# Editing a nanobody against an archaeal SAM domain-containing protein

The target is a SAM domain-containing protein from Archaea, or possibly one domain of it.

Target sequence: MSYEILWDDKVRDFLRKIHKDESRRIIKKVNSIVDDPRHYLETLVDIRSYKLRIGDFLALIDIDDLKKSISVVLIGHRKEIYKYIQRSGFNKK

Starting nanobody, numbered sequentially rather than by an antibody scheme: QLQLVESGGGLVQAGGSMRLSCAASRNVTYVLVGWHRQAPGKQRELVAKIFVDVIDYADSVKGRFTISRDNTKNTVYLQMNSLKVEDTAVYYCAALEFGETEPYWGQGTQVTVSS

Co-folded model of the target and the binder:
Amino acid sequence: MSYEILWDDKVRDFLRKIHKDESRRIIKKVNSIVDDPRHYLETLVDIRSYKLRIGDFLALIDIDDLKKSISVVLIGHRKEIYKYIQRSGFNKK
Amino acid sequence: QLQLVESGGGLVQAGGSMRLSCAASRNVTYVLVGWHRQAPGKQRELVAKIFVDVIDYADSVKGRFTISRDNTKNTVYLQMNSLKVEDTAVYYCAALEFGETEPYWGQGTQVTVSS
């Protein structure tokens, strides 16, 4: 049973801004997992929150088994996502 | 776009406990949310942060403070136990979206720990 893919608006904006070859690769990779998403995804600690590596990119994916959907909720370069998570402060002051 | 409202501050005796709340205007599970504090004459410092299930604390509060999130209420909490006079500060909730340079800040809530 294939899962429906839901793309967050900010993720759609990101895909429009990067080079077409890279966005095409990301879209192809996400499409390739819809038959059995959990087989291809690594967990974060939360069972509903997964990550998918796509070359230099990392996508965070939510799975909803009741709706048979996966949601791509965040995407970016791996270094930028880990830098964001590991920040020691939010301010610019 | 994203509004944050802190509550729960007040006066408490040393050794006491207090829970701060940060009510967000939308779901913040996939937003980096942190509690900061600023004591008089000092720089604002990060106390605790949460993103999905990744949690981190400043060394000065480890074992005493606990950050958590209730996604059904769009609310992030800071449970503060074993409070010390040194914890006296204005506590701010902040949220930074991935890819953004400007965080959203709440107005702050005063915590005063008396000896």
């Amino acid at each position: 049973m294939s899962y429906e893919i839901l793309w967050d608006d900010k993720v759609r904006d990101f895909l429009r801004k990067i080079h077409k070859d890279e966005s095409r690769r990301i879209i192809k990779k996400v499409n390739s997992i819809v038959d059995d998403p959990r087989h291809y995804l690594e967990t974060l600690v939360d069972i509903r929150s997964y990550k998918l590596r796509i070359g230099d990119f990392l996508a965070l994916i939510d799975i909803d088994d009741l709706k048979k959907s996966i949601s791509v909720v965040l995407i970016g370069h791996r270094k930028e996502i880990y830098k964001y998570i590991q920040r020691s402060g939010f301010n610019k002051k | 776009q994203l509004q944050l409202v802190e509550s729960g501050g007040g006066l408490v005796q040393a050794g006491g406990s207090m829970r701060l709340s940060c009510a967000a205007s939308r779901n913040v599970t996939y937003v980096l949310v942190g509690w900061h504090r600023q004591a008089p004459g000092k720089q604002r410092e990060l106390v605790a942060k949460i993103f999905v299930d990744v949690i981190d604390y400043a060394d000065s509060v480890k074992g005493r403070f606990t950050i958590s999130r209730d996604n059904t209420k769009n609310t992030v909490y800071l449970q503060m136990n074993s409070l010390k006079v040194e914890d006296t500060a204005v506590y701010y909730c902040a949220a930074l979206e991935f890819g953004e340079t400007e965080p959203y800040w709440g107005q702050g809530t005063q915590v005063t720990v008396s000896s």

Binding has not been measured: every structure and outcome here is a computed prediction.

## 1. K49G/F98V/E102D

The binder's K49 (CDR2) hydrogen-bonds to the backbone of target I85, Q86 and R87. In CDR3, F98 rests against target L74, G76, E80, I81 and Y84, while E102 has no stable contact. What does K49G/F98V/E102D do?

Prediction: The candidate greatly underperforms the starting design in silico, so the start remains the current lead. No reliable binding arrangement emerges. Shrinking the contacting side chains may be responsible, but the edits cannot be separated.

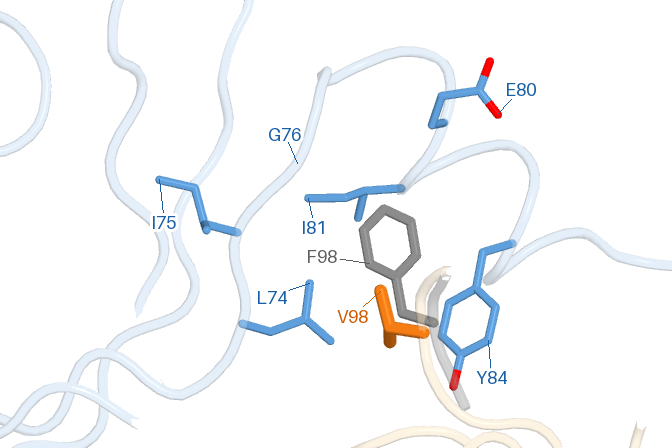
F98V, overlaid on the earlier pose near target L74, I81 and Y84, with the old side chain gray, the new one orange and target residues blue. Throughout, dashed lines are the polar contacts of just the one model drawn; the text counts only contacts that most of the models share.

## 2. V54R

V54 in CDR2 touches target I85. What if it becomes a long, positively charged arginine?

Prediction: By the model, binding is about equally likely, and the edit is not kept. R54 forms a salt bridge with target D46 and meets I47, gains perhaps offset by lost contacts with target Q86 and G89.

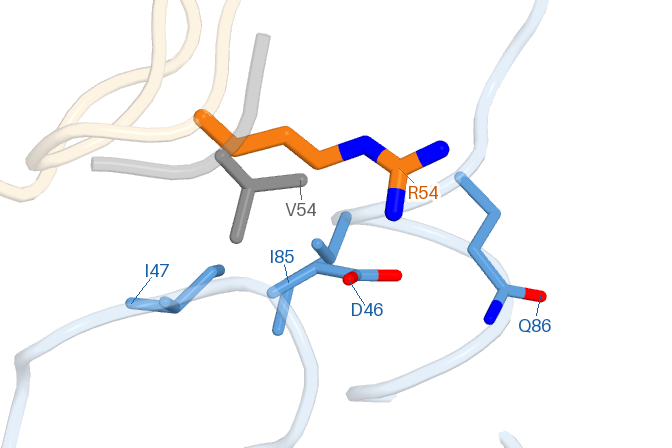
V54R beside target D46, I47 and I85.

## 3. L32F

L32 in CDR1 lies against target Y84, R87 and F90, with a backbone hydrogen bond to Y84. How does phenylalanine fare here?

Prediction: L32F outperforms the current lead in silico and replaces it. F32 keeps the Y84 and F90 contacts but leaves R87, while binder Y30 gains contacts with target L74 and Y84. A flat ring plausibly suits these aromatic neighbours better than leucine does.

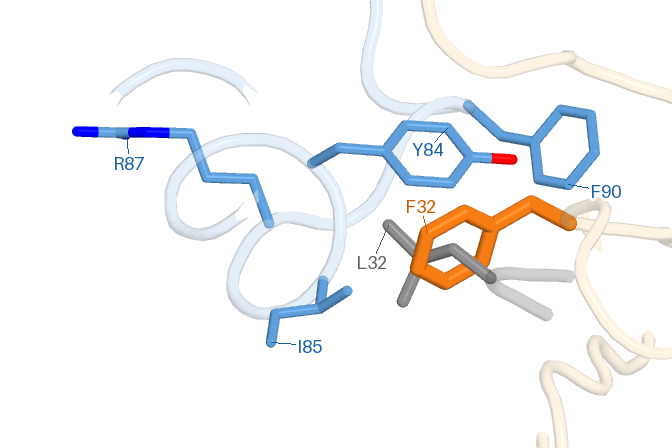
L32F among target Y84, R87 and F90.

## 4. Y30W/A95V/E102Q

Y30 in CDR1 hydrogen-bonds to target S49 and D62 and leans on L60, V73 and L74. In CDR3, A95 grazes target F90 and E102 has no regular partner. What follows from Y30W/A95V/E102Q?

Prediction: This candidate is far less likely to bind, by the model. W30 still touches S49, D62 and V73 but lacks tyrosine's hydrogen bonds, and the other edits add no contacts. The missing hydroxyl is a suspect, though no edit is isolated.

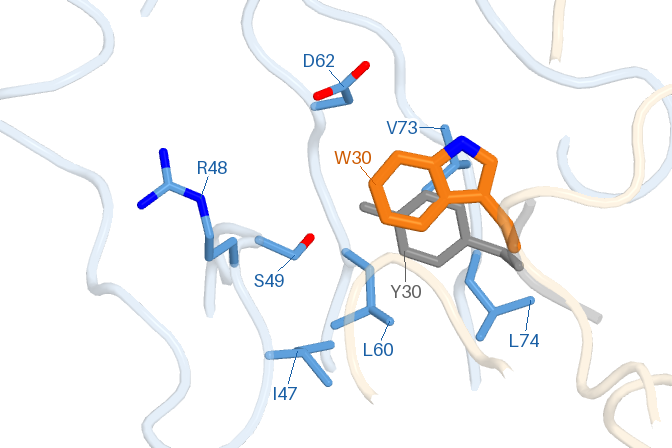
Y30W near target S49, D62 and V73.

## 5. K49E

In the current lead, K49 sits against target S88 and F90. What does reversing its charge do?

Prediction: In silico, K49E underperforms by a wide margin and is dropped. The model cannot place this binder reliably, so contacts offer no explanation.

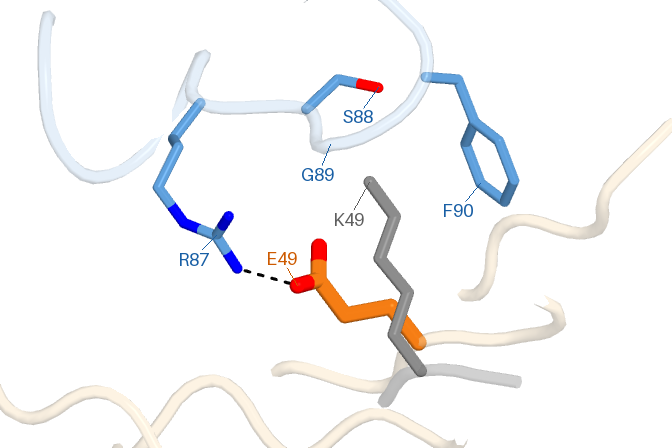
K49E with target S88, G89 and F90.

## 6. V31L

V31 in CDR1 only brushes target Y84. How does the slightly larger leucine compare?

Prediction: Binding becomes much less likely, by the model, and no dependable pose appears. Leucine might disturb the loop that positions binder Y30 and F32, but that is conjecture.

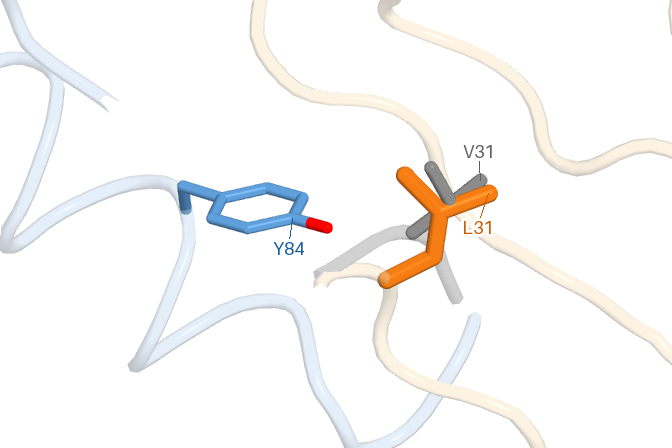
V31L with target Y84.

## 7. Y30R

Binder Y30 combines hydrogen bonds to target S49 and D62 with packing against L60, V73 and L74. What happens with arginine near that acidic D62?

Prediction: Y30R heavily underperforms the current lead in silico. The binder shifts, and R30 pairs with target D8 instead, while still touching V73. Positive charge apparently cannot replace the fit of tyrosine's ring and hydroxyl.

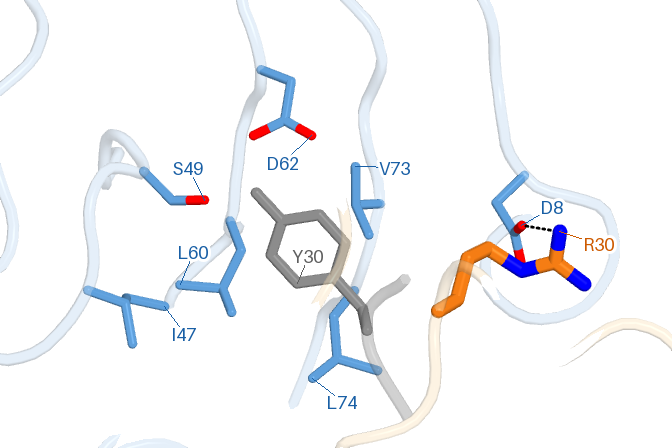
Y30R with target D8, D62 and V73.

## 8. Y30H/D53Y/E97R

Binder Y30 bonds to target S49 and D62. D53 (CDR2) and E97 (CDR3) form salt bridges with target R48 and K10, respectively. How does Y30H/D53Y/E97R fare?

Prediction: The model finds it far less likely to bind. H30 keeps the D62 bond but loses S49, Y53 rests on target I47 and R48 without a salt bridge, and R97 puts positive charge beside K10. Any of these could contribute.

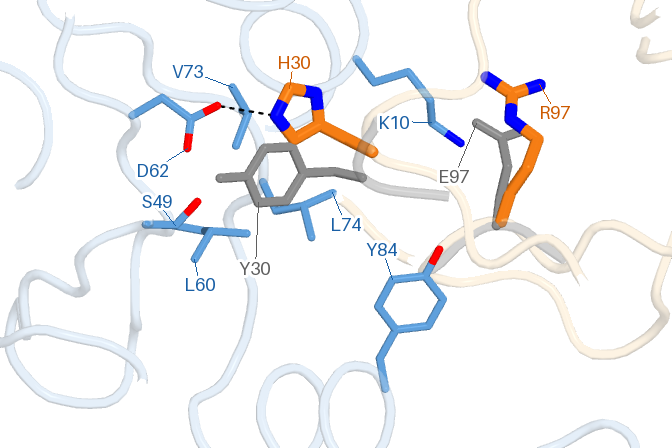
Y30H/E97R with target K10, S49 and D62.

## 9. Y30T

Binder Y30 reaches target S49 and D62 while covering V73 and L74. What about threonine, which also carries a hydroxyl?

Prediction: Y30T underperforms sharply in silico. Of tyrosine's partners, T30 retains only V73, probably because it is too short to reach the polar ones.

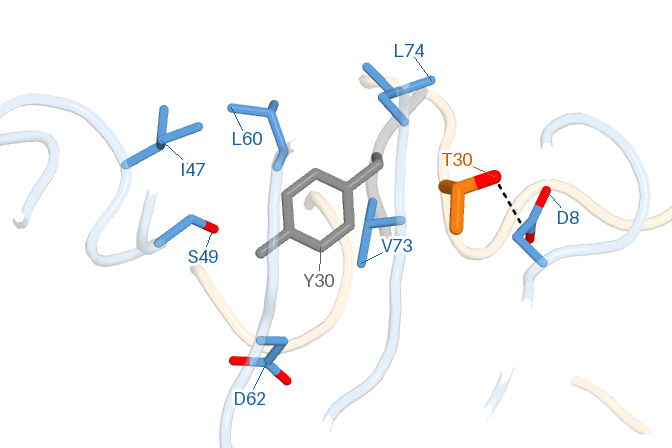
Y30T near target S49, D62 and V73.

## 10. P103E

P103 in CDR3 lies against target F90. What does glutamate do there?

Prediction: The candidate is less likely to bind, by the model, so the current lead still carries only L32F. E103 continues to touch F90, but binder A94 no longer does. Compact, nonpolar proline may suit that ring better.

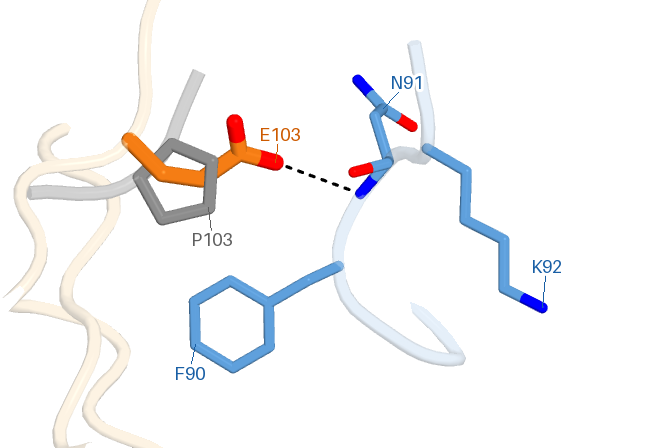
P103E beside target F90, N91 and K92.

## 11. V28I/F32W/V54R

On the binder, V28 (CDR1) has no consistent contact, F32 meets target Y84 and F90, and V54 now touches target I47. What comes of V28I/F32W/V54R?

Prediction: The combination outperforms in silico and becomes the current lead. W32 adds a hydrogen bond to the backbone of target Y84 and reaches S88, R54 bonds to the backbone of target I85, and I28 remains uninvolved. The new bonds may help, but no single edit can be credited.

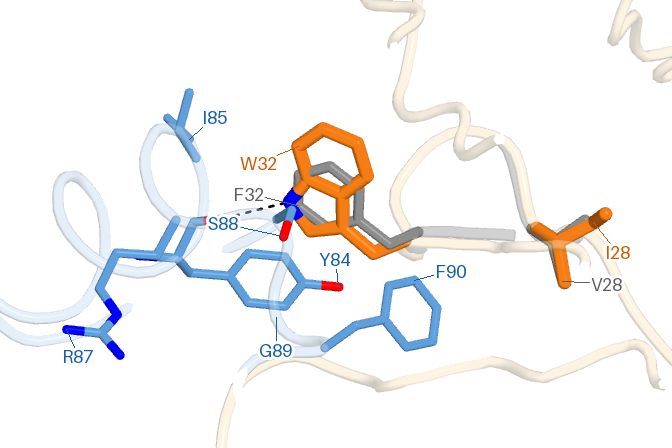
V28I/F32W with target Y84, S88 and F90.

## 12. W32L

Binder W32 contacts target Y84, S88 and F90. What if the original leucine returns?

Prediction: By the model, W32L is much less likely to bind. L32 touches target Y84, R87 and F90 but cannot make tryptophan's side-chain hydrogen bond, and binder R54 loses its bond to I85. Together with L32F, this suggests a preference for an aromatic side chain.

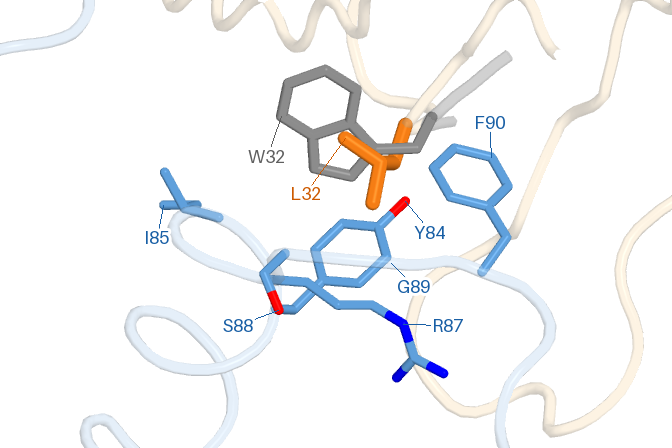
W32L among target Y84, R87, S88 and F90.

## 13. Y30V

Binder Y30 now hydrogen-bonds to target D62 and sits against V73 and L74. How does a small, purely hydrophobic residue compare?

Prediction: Y30V markedly underperforms in silico. Like threonine, valine touches only V73, again suggesting that this site needs both reach and a polar tip.

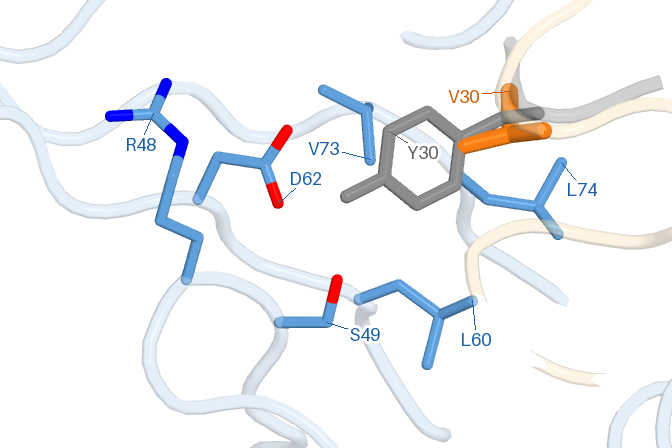
Y30V near target D62, V73 and L74.

## 14. F51G

F51 in CDR2 nestles among target I47, L74, Y84 and I85. What happens without its side chain?

Prediction: The model rates binding far less likely. G51 makes no lasting contact, and binder D53 and R54 lose hydrogen bonds to the target backbone. The ring probably fills a hydrophobic patch, and flexible glycine may also loosen the loop.

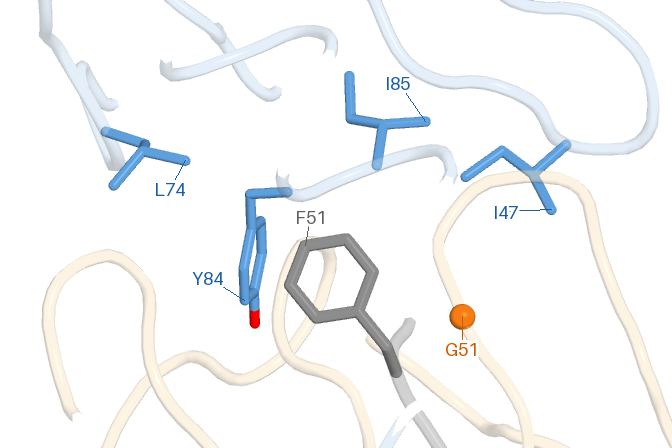
F51G with target I47, L74, Y84 and I85.

## 15. K49E

Binder K49 now hydrogen-bonds to target S88 and touches F90. What does K49E do in a design carrying I28, W32 and R54?

Prediction: Here it outperforms the current lead in silico and is kept. E49 preserves those contacts and adds a hydrogen bond to the backbone of target G89, although binder W32, H36 and A94 let go of F90. The contrast with candidate 5 suggests that the intervening edits let glutamate engage this target loop.

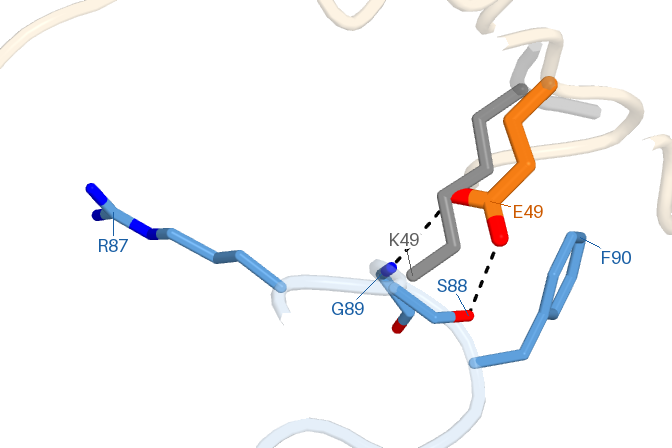
K49E with target S88, G89 and F90.

## 16. F51V/D56A/F98W

Binder F51 meets target I47, Y84 and I85; D56 (CDR2) touches target F90; and F98 lies against target G76, E80, I81 and Y84. What does F51V/D56A/F98W yield?

Prediction: It underperforms substantially in silico and is set aside. V51 retains only I85, A56 still touches F90, and W98 adds target L74. Binder W32 also loses its packing and side-chain bond with Y84. Poorer coverage of Y84 is a plausible cause, though the edits' effects are entangled.

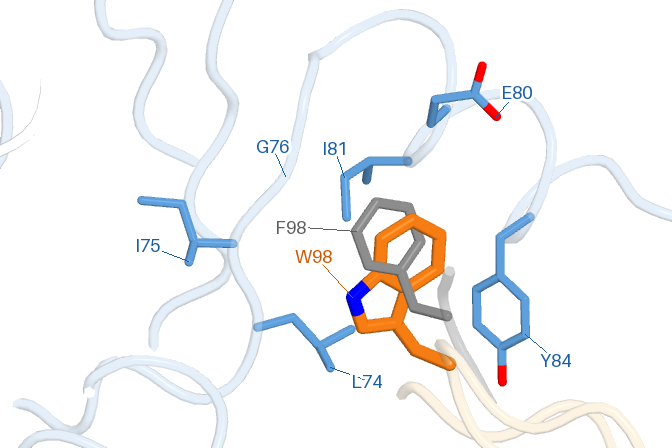
F98W among target L74, E80, I81 and Y84.

## What does this target want from a binder?

The best design is candidate 15, which carries V28I/L32W/K49E/V54R and is far more likely to bind than the start, by the model. Its interface is predicted with confidence.

Final sequence: QLQLVESGGGLVQAGGSMRLSCAASRNITYVWVGWHRQAPGKQRELVAEIFVDRIDYADSVKGRFTISRDNTKNTVYLQMNSLKVEDTAVYYCAALEFGETEPYWGQGTQVTVSS

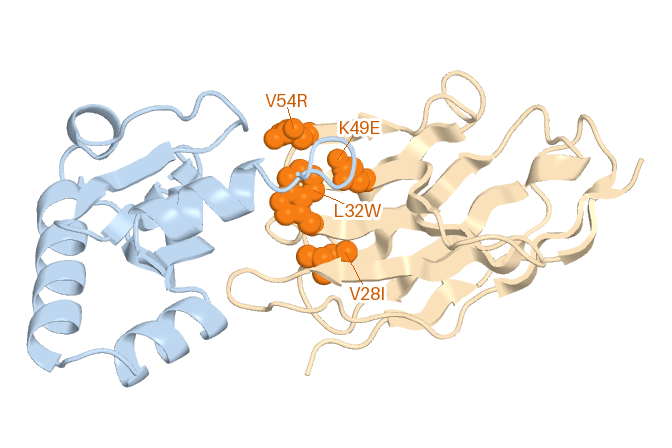
The final complex, with the target pale blue, the binder pale orange and side chains changed from the start as orange spheres.

The predictions favor aromatic binder residues around target Y84: tryptophan at 32, phenylalanine at 51 and probably phenylalanine at 98, which is never edited alone. At binder position 30 they favor tyrosine, whose ring covers target V73 and L74 while its hydroxyl reaches S49 and D62.

Polar binder residues complete the modelled interface, with E49, D53 and R54 bonding to the target backbone at G89, R48 and I85, respectively. Context matters: glutamate at 49 is favored only after V28I/F32W/V54R, and V54R alone makes little difference to the starting design.

The predictions argue against replacing binder Y30, shrinking positions 32 or 51, and introducing V31L or P103E. Less certainly, they discourage adding positive charge beside target K10.